The starting design is a 64-residue minibinder whose N-terminal loop and two helices lie against the target, anthranilate synthase component II (glutamine amidotransferase) from a Vulcanimicrobiota bacterium. All structures and binding outcomes here are computed predictions, with no experimental measurement behind them.

Starting design: RELKPWTARQYEKIIELQEEGLKEFYREVKENGLTSYDEIDKAFIKMNRKALKKVERVVFEDNQ

Target: MMVLFVDNYDSFSYNVVHLLASQGASVRFMHADDPALGIETLAEVDAMTIGPGPGEPRDTPMLGRLIAAAIERDLPTLGVCLGQQAIGERLGARVVHAPRPMHGKTDAIEHLGRGLFAGLPNPFRATRYHSLALEPASLPTGIEVHAHSSDGVVQAIAVTGKRCFGVQFHPESVLSECGEALVANFLALASR

Predicted starting complex, target first:
């Protein structure tokens, strides 16, 4: 399975790539601002992952275009950190400051046991590296919340009727539990 | 370009680099008394840029 990894210049991007590859994916790595990256690139791959990064999703206009096209085509998509924020923002949610900045601290992730979280312990601990998050009140009806952290922050989403998922926490962190199983679930869902 | 899973050596090196970067970040936050989102985010972005260069050297130089 070929996964396009859309890179947003983050020091943990390659940890996500490693996690995907360790679970059996072939990973095509492209910077989000690569002039060769376009909607047509999606026809060449079986799934997409949008990586973490500094800043806000709107700093990279190509993300929104790729997300819209992937959702329309039901191209399996996983957004990590900035990637979740980009998915939510493209569908009309707002990105706001989280209640406090988190930079490398673990937290309990409570989830619904569905989609990416099928068969995973509940709760499990995962690393958070973010000062921004999706505003819960702004989530459109087409976005389901699949996980929260202890402070009520949206830690995972799914787009209704599509294989499009996001997580705010970092499954690729060495301190995160369940990262391999979560990514294996994504790849299984992407495979049908 | 297509990327492969890390070797055990690459994994160890990258984890060490990221741990050192995080320690450096927290030291800067503590020593300079940073408390606002802007101050903390700027310190984290600085650490992220430094760490990224080092990680890429491990990924691309050791992978060849």
């Amino acid at each position: 399975m070929m996964v396009l990894f859309v890179d947003n210049y983050d020091s943990f991007s390659y940890n996500v790539v490693h996690l995907l590859a360790s679970q059996g994916a072939s990973v095509r790595f492209m910077h989000a601002d690569d002039p060769a990256l376009g909607i047509e690139t999606l026809a060449e791959v079986d799934a997409m992952t949008i990586g973490p990064g500094p800043g806000e999703p709107r700093d990279t206009p190509m993300l929104g275009r790729l997300i819209a096209a992937a959702i329309e085509r039901d191209l399996p998509t996983l957004g990590v950190c900035l990637g979740q924020q980009a998915i939510g923002e493209r569908l009309g949610a707002r990105v706001v400051h989280a209640p406090r900045p988190m930079h490398g601290k673990t937290d309990a992730i409570e989830h619904l046991g569905r989609g990416l979280f099928a068969g995973l312990p509940n709760p499990f601990r995962a690393t958070r590296y973010h000062s921004l998050a999706l505003e819960p009140a702004s989530l459109p009806t087409g976005i389901e919340v699949h996980a929260h952290s202890s402070d009520g922050v949206v830690q995972a989403i799914a787009v209704t009727g599509k294989r499009c998922f996001g997580v705010q926490f970092h499954p690729e962190s060495v301190l995160s539990e369940c990262g391999e199983a979560l990514v294996a679930n994504f790849l299984a869902l992407a495979s049908r | 370009r297509e990327l492969k899973p890390w070797t055990a050596r690459q994994y160890e090196k990258i984890i060490e680099l990221q741990e050192e970067g995080l320690k450096e970040f927290y030291r800067e936050v503590k020593e300079n008394g940073l408390t606002s989102y802007d101050e903390i985010d700027k310190a984290f972005i600085k650490m992220n840029r430094k760490a990224l260069k080092k990680v890429e050297r491990v990924v691309f130089e050791d992978n060849q």

The binder's loop runs beside the target strand carrying V27 and F29, then crosses the target helix at H18 and A21. Helix 1 reaches from there past target F12 to H103 and K105. Helix 2 begins near target H97 to P101, passes S131 and S11, and ends with several side chains around target Y14. Each mutant is made from the parent, the best design so far, and compared with it.

The first mutant is Q18L, in helix 1. The binder's glutamine hydrogen-bonds to target N15 and the backbone of S11, and packs against F12. The predicted effect is negative. Leucine rests on target S11 and F12 but cannot form side-chain hydrogen bonds, so it probably leaves polar groups without a partner. Q18 stays.

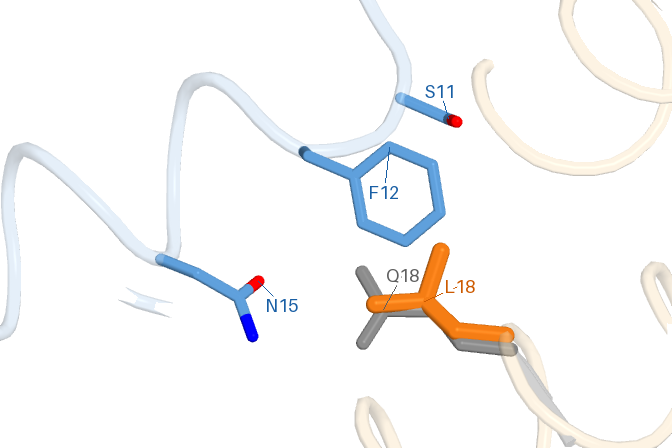
Q18L beside target S11, F12 and N15, with the old side chain in gray, the new one in orange and target residues in blue. These views use one predicted model apiece and draw its polar contacts as dashes; the description keeps to bonds found in a majority of the models.

R1D reverses the side-chain charge at the binder's N-terminus, where arginine pairs backbone to backbone with target F29. The predicted effect is neutral, and the parent is unchanged. Aspartate only brushes target V27, R28 and F29, and farther off, binder D41 loses its hydrogen bond to target H103. Neither that bond nor the terminal pairing seems essential.

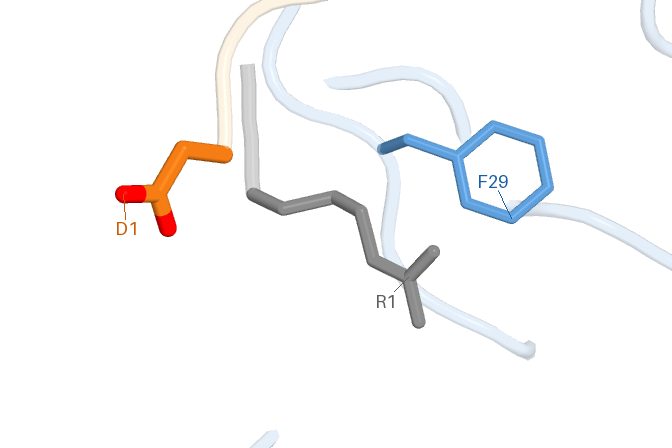
R1D beside target F29.

Y11R and V55Y come together. Y11 in helix 1 packs on target H18, and V55 in helix 2 on target Y14. The pair has a strongly negative predicted effect and is dropped. R11 merely grazes target V174, Y55 lies on target S11 instead of Y14, and binder Q18 loses its bond to the S11 backbone. Giving up packing on both target rings is a plausible cause, though the substitutions cannot be separated.

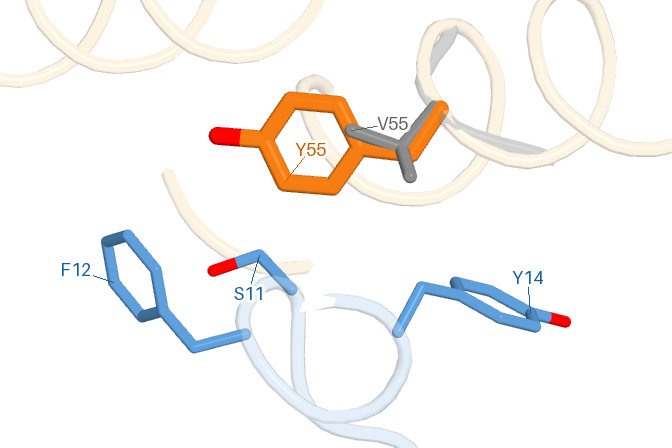
V55Y with target S11, F12 and Y14.

Y26I and V59A each shrink a side chain. Y26 in helix 1 hydrogen-bonds to the backbone of target H103 and leans on K105, while V59 near the end of helix 2 packs on target Y14. The predicted effect is large and negative, so both original residues remain. I26 has no lasting target contact, A59 still touches Y14, and binder W6 loses its backbone hydrogen bond to target H18. Thinner cover on Y14 or a poor fit of β-branched isoleucine in the helix could each contribute.

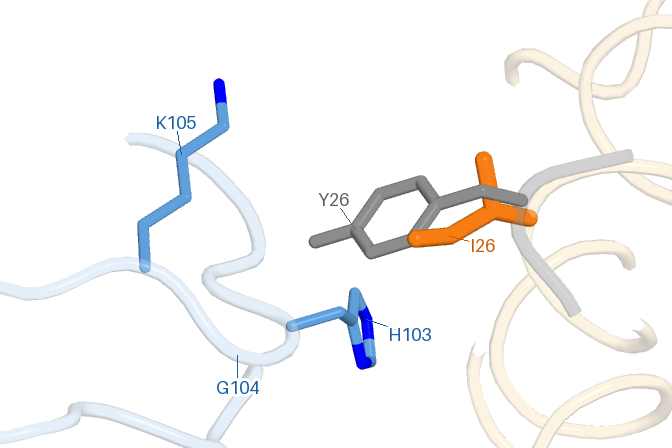
Y26I near target H103, G104 and K105.

The next mutant combines E2L in the loop with D41A in helix 2. E2 hardly touches target M2, V27 and R28, whereas D41 hydrogen-bonds to target H103 and S131. Again the predicted effect is strongly negative, and the mutant is discarded. L2 gains packing on target M2 and R28, but A41 is out of contact. The missing carboxylate is the likelier culprit, although this pair does not isolate it.

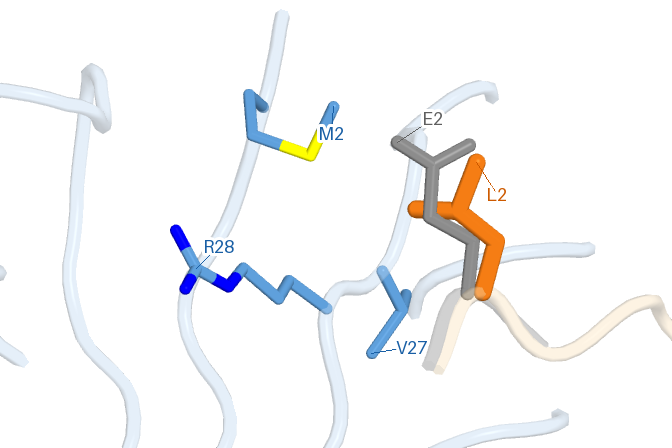
E2L alongside target M2, V27 and R28.

I40L and A51L both lie in helix 2, where I40 packs on target H103 and A51 scarcely reaches target S11. The predicted effect is positive, and this mutant becomes the parent. L40 packs on target P101 and L51 extends to S11, while binder D41 lets go of H103 but keeps its bond to S131. Leucine suits a helix and may fill these spaces more fully, with the credit belonging to the pair.

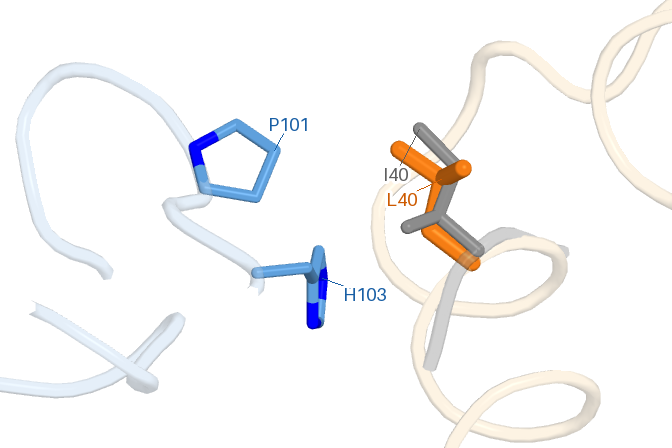
I40L with target P101 and H103.

R1M and P5A alter the loop. R1 makes the backbone pairing with target F29, and P5 sits on target A21. Together they have a positive predicted effect, and both are carried forward. M1 preserves the pairing, and A5 touches target S22 as well as A21. Removing the proline ring may let the loop settle against the target helix, but methionine could also play a part.

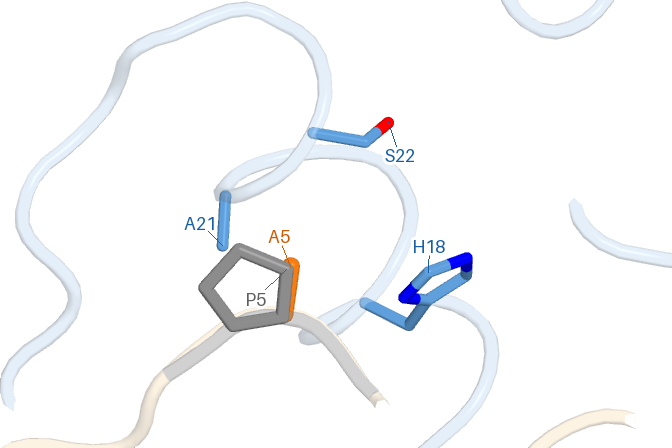
P5A beside target H18, A21 and S22.

L51I and E56R return to helix 2. L51 packs on target S11, and E56 both packs against and hydrogen-bonds to target Y14. The predicted effect is negligible, so the parent stands. I51 and R56 make the same kinds of contact as the residues they replace. A tyrosine hydroxyl can donate or accept a hydrogen bond, which may explain why either charge is tolerated at position 56.

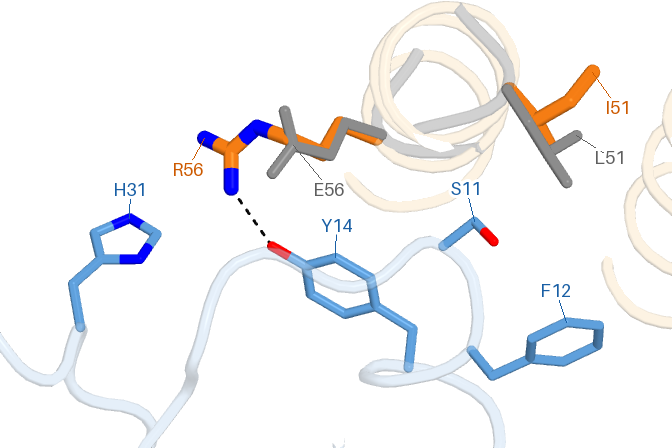
E56R and L51I with target S11, F12, Y14 and H31.

Y37H and F44W exchange aromatic rings in helix 2. Y37 packs on target H97, R100, P101 and S131 and bonds to the backbones of A98 and P99, while F44 lies on target H103 and Y129. The predicted effect is neutral, and neither is adopted. H37 trades the backbone bonds for one to H97 and still packs on H97 and P101. W44 keeps the partners of F44. These sites appear to accept different rings, unless a gain at one hides a loss at the other.

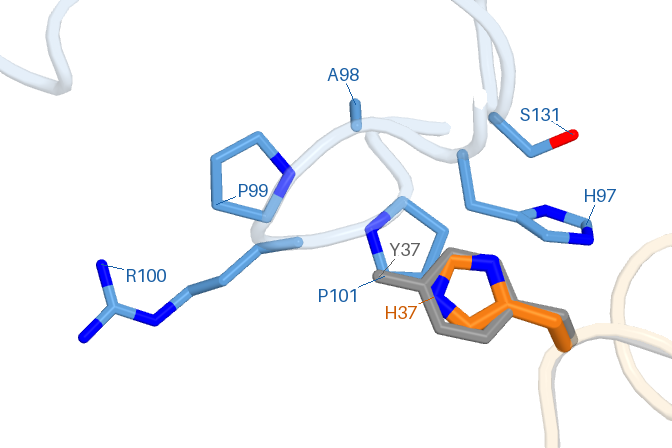
Y37H among target H97, A98, P99, R100, P101 and S131.

W6P replaces a loop tryptophan that packs on target Y14, N15 and H18 and hydrogen-bonds to H18 through its own backbone. This has a negative predicted effect and is not kept. P6 touches only H18, without the hydrogen bond, and binder A5 comes away from target A21 and S22. Proline lacks an amide hydrogen and restricts the backbone, which probably stops the loop from seating properly.

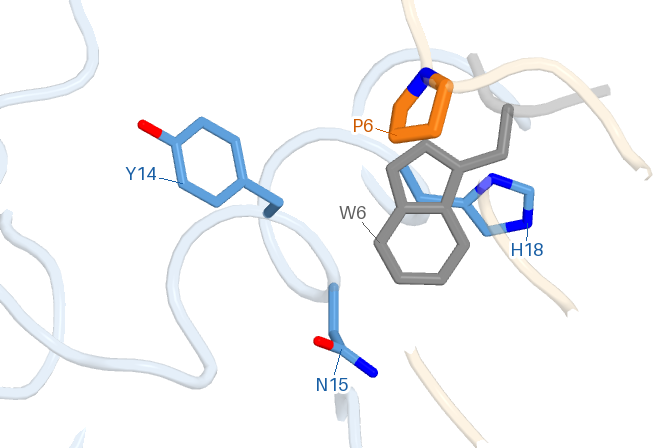
W6P with target Y14, N15 and H18.

L52M and F60L sit in the latter half of helix 2. L52 packs on target Y9, D10, S11 and Y14, and F60 also meets Y14. The predicted effect is negative, leaving the parent in place. M52 retains the other partners but misses Y14, and L60 has no stable target contact. Both withdraw from the same tyrosine, suggesting that hydrophobic cover there matters.

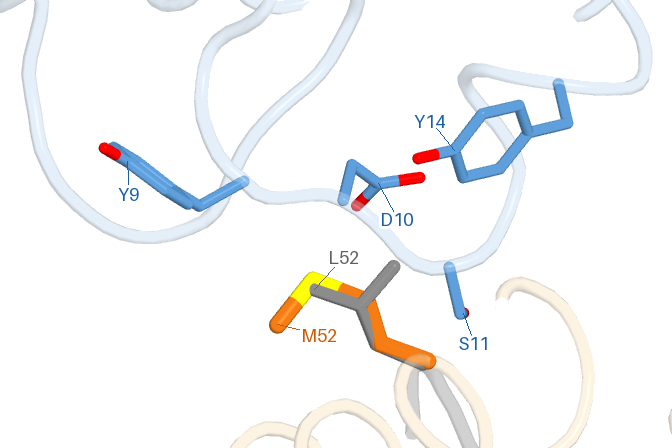
L52M next to target Y9, D10, S11 and Y14.

M1F is paired with E56L. M1 holds the backbone pairing with target F29, and E56 the hydrogen bond and packing with target Y14. A large negative effect is predicted, and the pair is set aside. F1 keeps the pairing and adds packing on F29, while L56 touches Y14 without bonding to it. Binder Q18 and N48 also lose bonds to the backbones of target S11 and Y9, respectively. The weakened polar network may outweigh the added packing, though either substitution could be responsible.

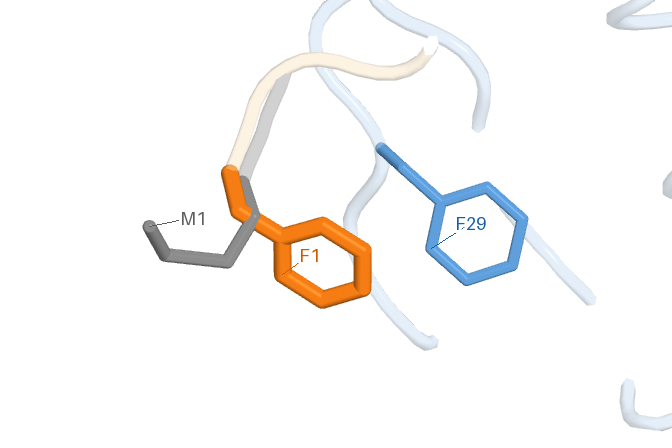
M1F beside target F29.

D41M and E56D change two acidic residues of helix 2, which hydrogen-bond to target S131 and Y14, respectively. The predicted effect is strongly negative, and neither is retained. M41 only skims target P54 and S131, and binder F44 and I45 lose their packing on target H103 and P54. D56 still bonds to and packs on Y14, so suspicion falls mainly on position 41, although the shorter acid at 56 may cost something too.

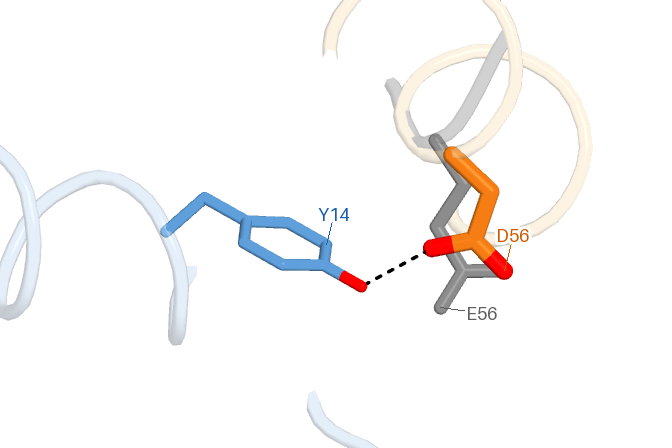
E56D beside target Y14.

D41N and F60I make more conservative changes to the residues that bond to target S131 and pack on target Y14. The predicted effect is negative, so the parent holds. N41 barely reaches S131 despite resembling aspartate in shape, I60 loses steady contact, and binder I45 again leaves target P54. This fits a preference for a carboxylate at 41, but the lost ring at 60 could also explain it.

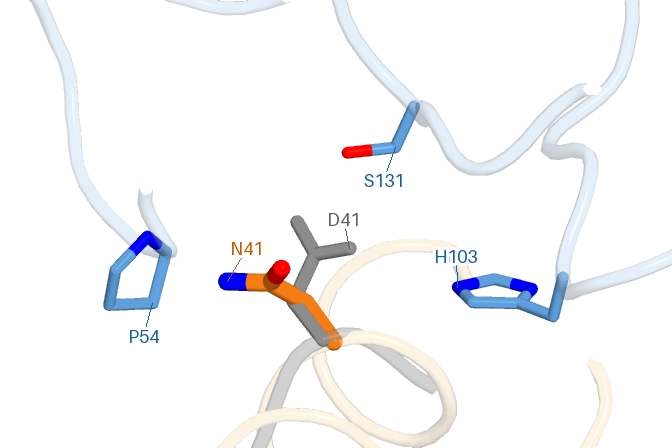
D41N with target P54, H103 and S131.

W6L puts a smaller hydrophobic residue in place of the loop tryptophan, which covers target Y14, N15 and H18 and makes the backbone bond to H18. The predicted effect is positive, and the mutant is the new parent. L6 keeps the bond and the packing on H18 while giving up Y14 and N15. Read alongside W6P, this suggests that the backbone bond matters more than a large ring. The contacts do not explain the gain itself, though leucine may simply be easier to accommodate.

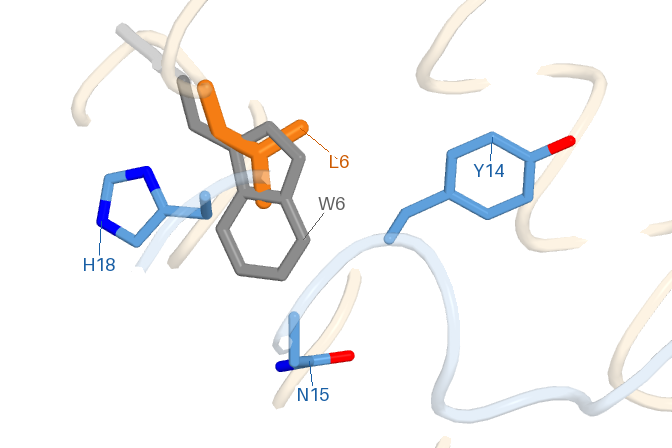
W6L with target Y14, N15 and H18.

I14E and V55Q make two hydrophobic positions polar. Binder I14 in helix 1 only grazes target N15, and V55 in helix 2 packs on target Y14. With a negative predicted effect, the pair is rejected. E14 makes just glancing contacts. Q55 bonds to the backbone of target S11 and packs on S11 and Y14, but binder E56 stops packing on Y14. The new bond may not repay the cost of removing water from these polar groups.

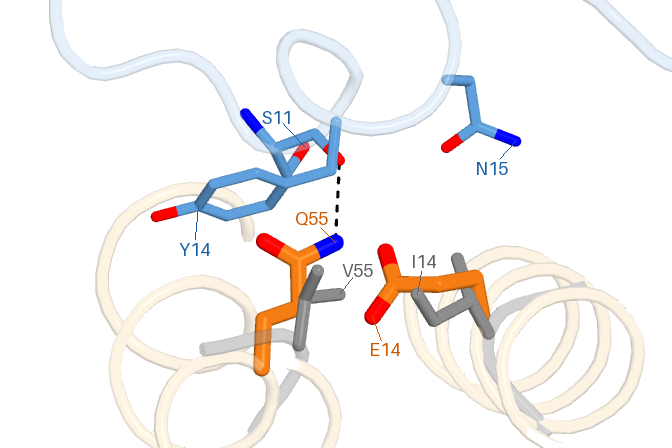
V55Q and I14E with target S11, Y14 and N15.

Y26E replaces the helix 1 tyrosine, which in this parent packs on target H103 and bonds to its backbone. The predicted effect is close to nil, and Y26 is retained. E26 makes no persistent target contact, so the tyrosine's contacts appear dispensable here. The earlier setback with Y26I and V59A therefore more likely reflects the alanine, or isoleucine in particular, although that mutant had a different parent.

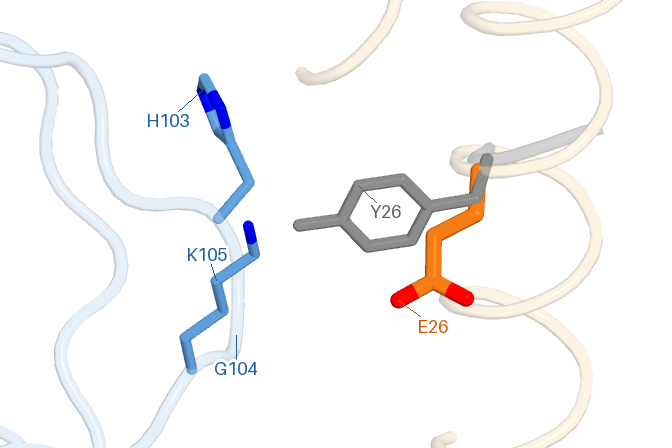
Y26E near target H103, G104 and K105.

I14Q changes only the helix 1 isoleucine that lightly touches target N15. Its predicted effect is negative, and I14 stays. Q14 gains a hydrogen bond to N15, but binder Q18 loses its bond to the target S11 backbone. The new glutamine may disturb the polar contacts of Q18, or isoleucine may support the binder's own packing. A loss of hydrophobic support would fit the I14E mutant as well.

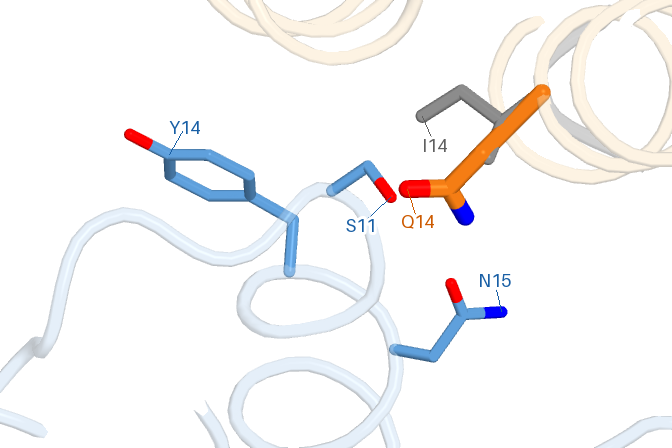
I14Q with target S11, Y14 and N15.

The best design overall is the W6L mutant, which carries R1M, P5A, W6L, I40L and A51L. Its predicted binding is much better than that of the starting design, and its interface is modelled with confidence.

Final design: MELKALTARQYEKIIELQEEGLKEFYREVKENGLTSYDELDKAFIKMNRKLLKKVERVVFEDNQ

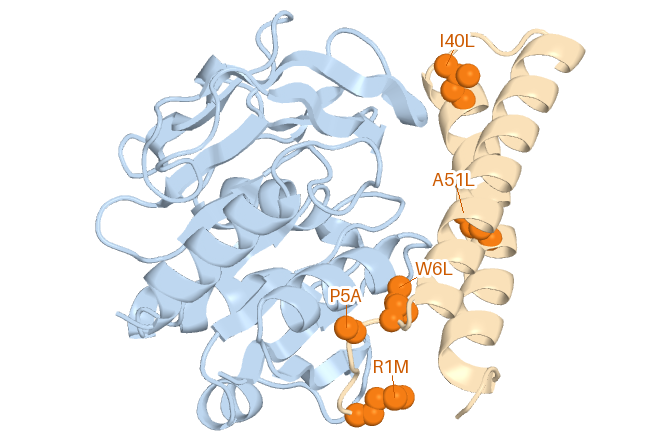
The whole final complex, with the target in pale blue, the binder in pale orange and side chains that differ from the start as orange spheres.

Against this target, the predictions favor a polar center flanked by hydrophobic packing. Binder Q18 and N48 supply the hydrogen bonds around target Y9, S11 and N15, though N48 itself is untested. Position 41 appears to need aspartate facing target S131, with the caveat that every replacement came with a second substitution. Around target Y14, the favored arrangement is hydrophobic L52, V55, V59 and F60, with a long hydrogen-bonding side chain at 56.

In the loop, the predictions favor leucine at 6, with its backbone bonded to target H18, and the pairing of methionine at 1 with alanine at 5. Leucines at 40 and 51 are favored together, against target P101 and S11. Positions 37 and 44 tolerate the other aromatic rings tried, and 26 can do without its tyrosine. The changes to avoid are proline at 6, leucine at 18, polar residues at binder position 14, and probably any thinning of the cover on target Y14. An added contact is no guarantee of better predicted binding, especially when an existing hydrogen bond is lost with it.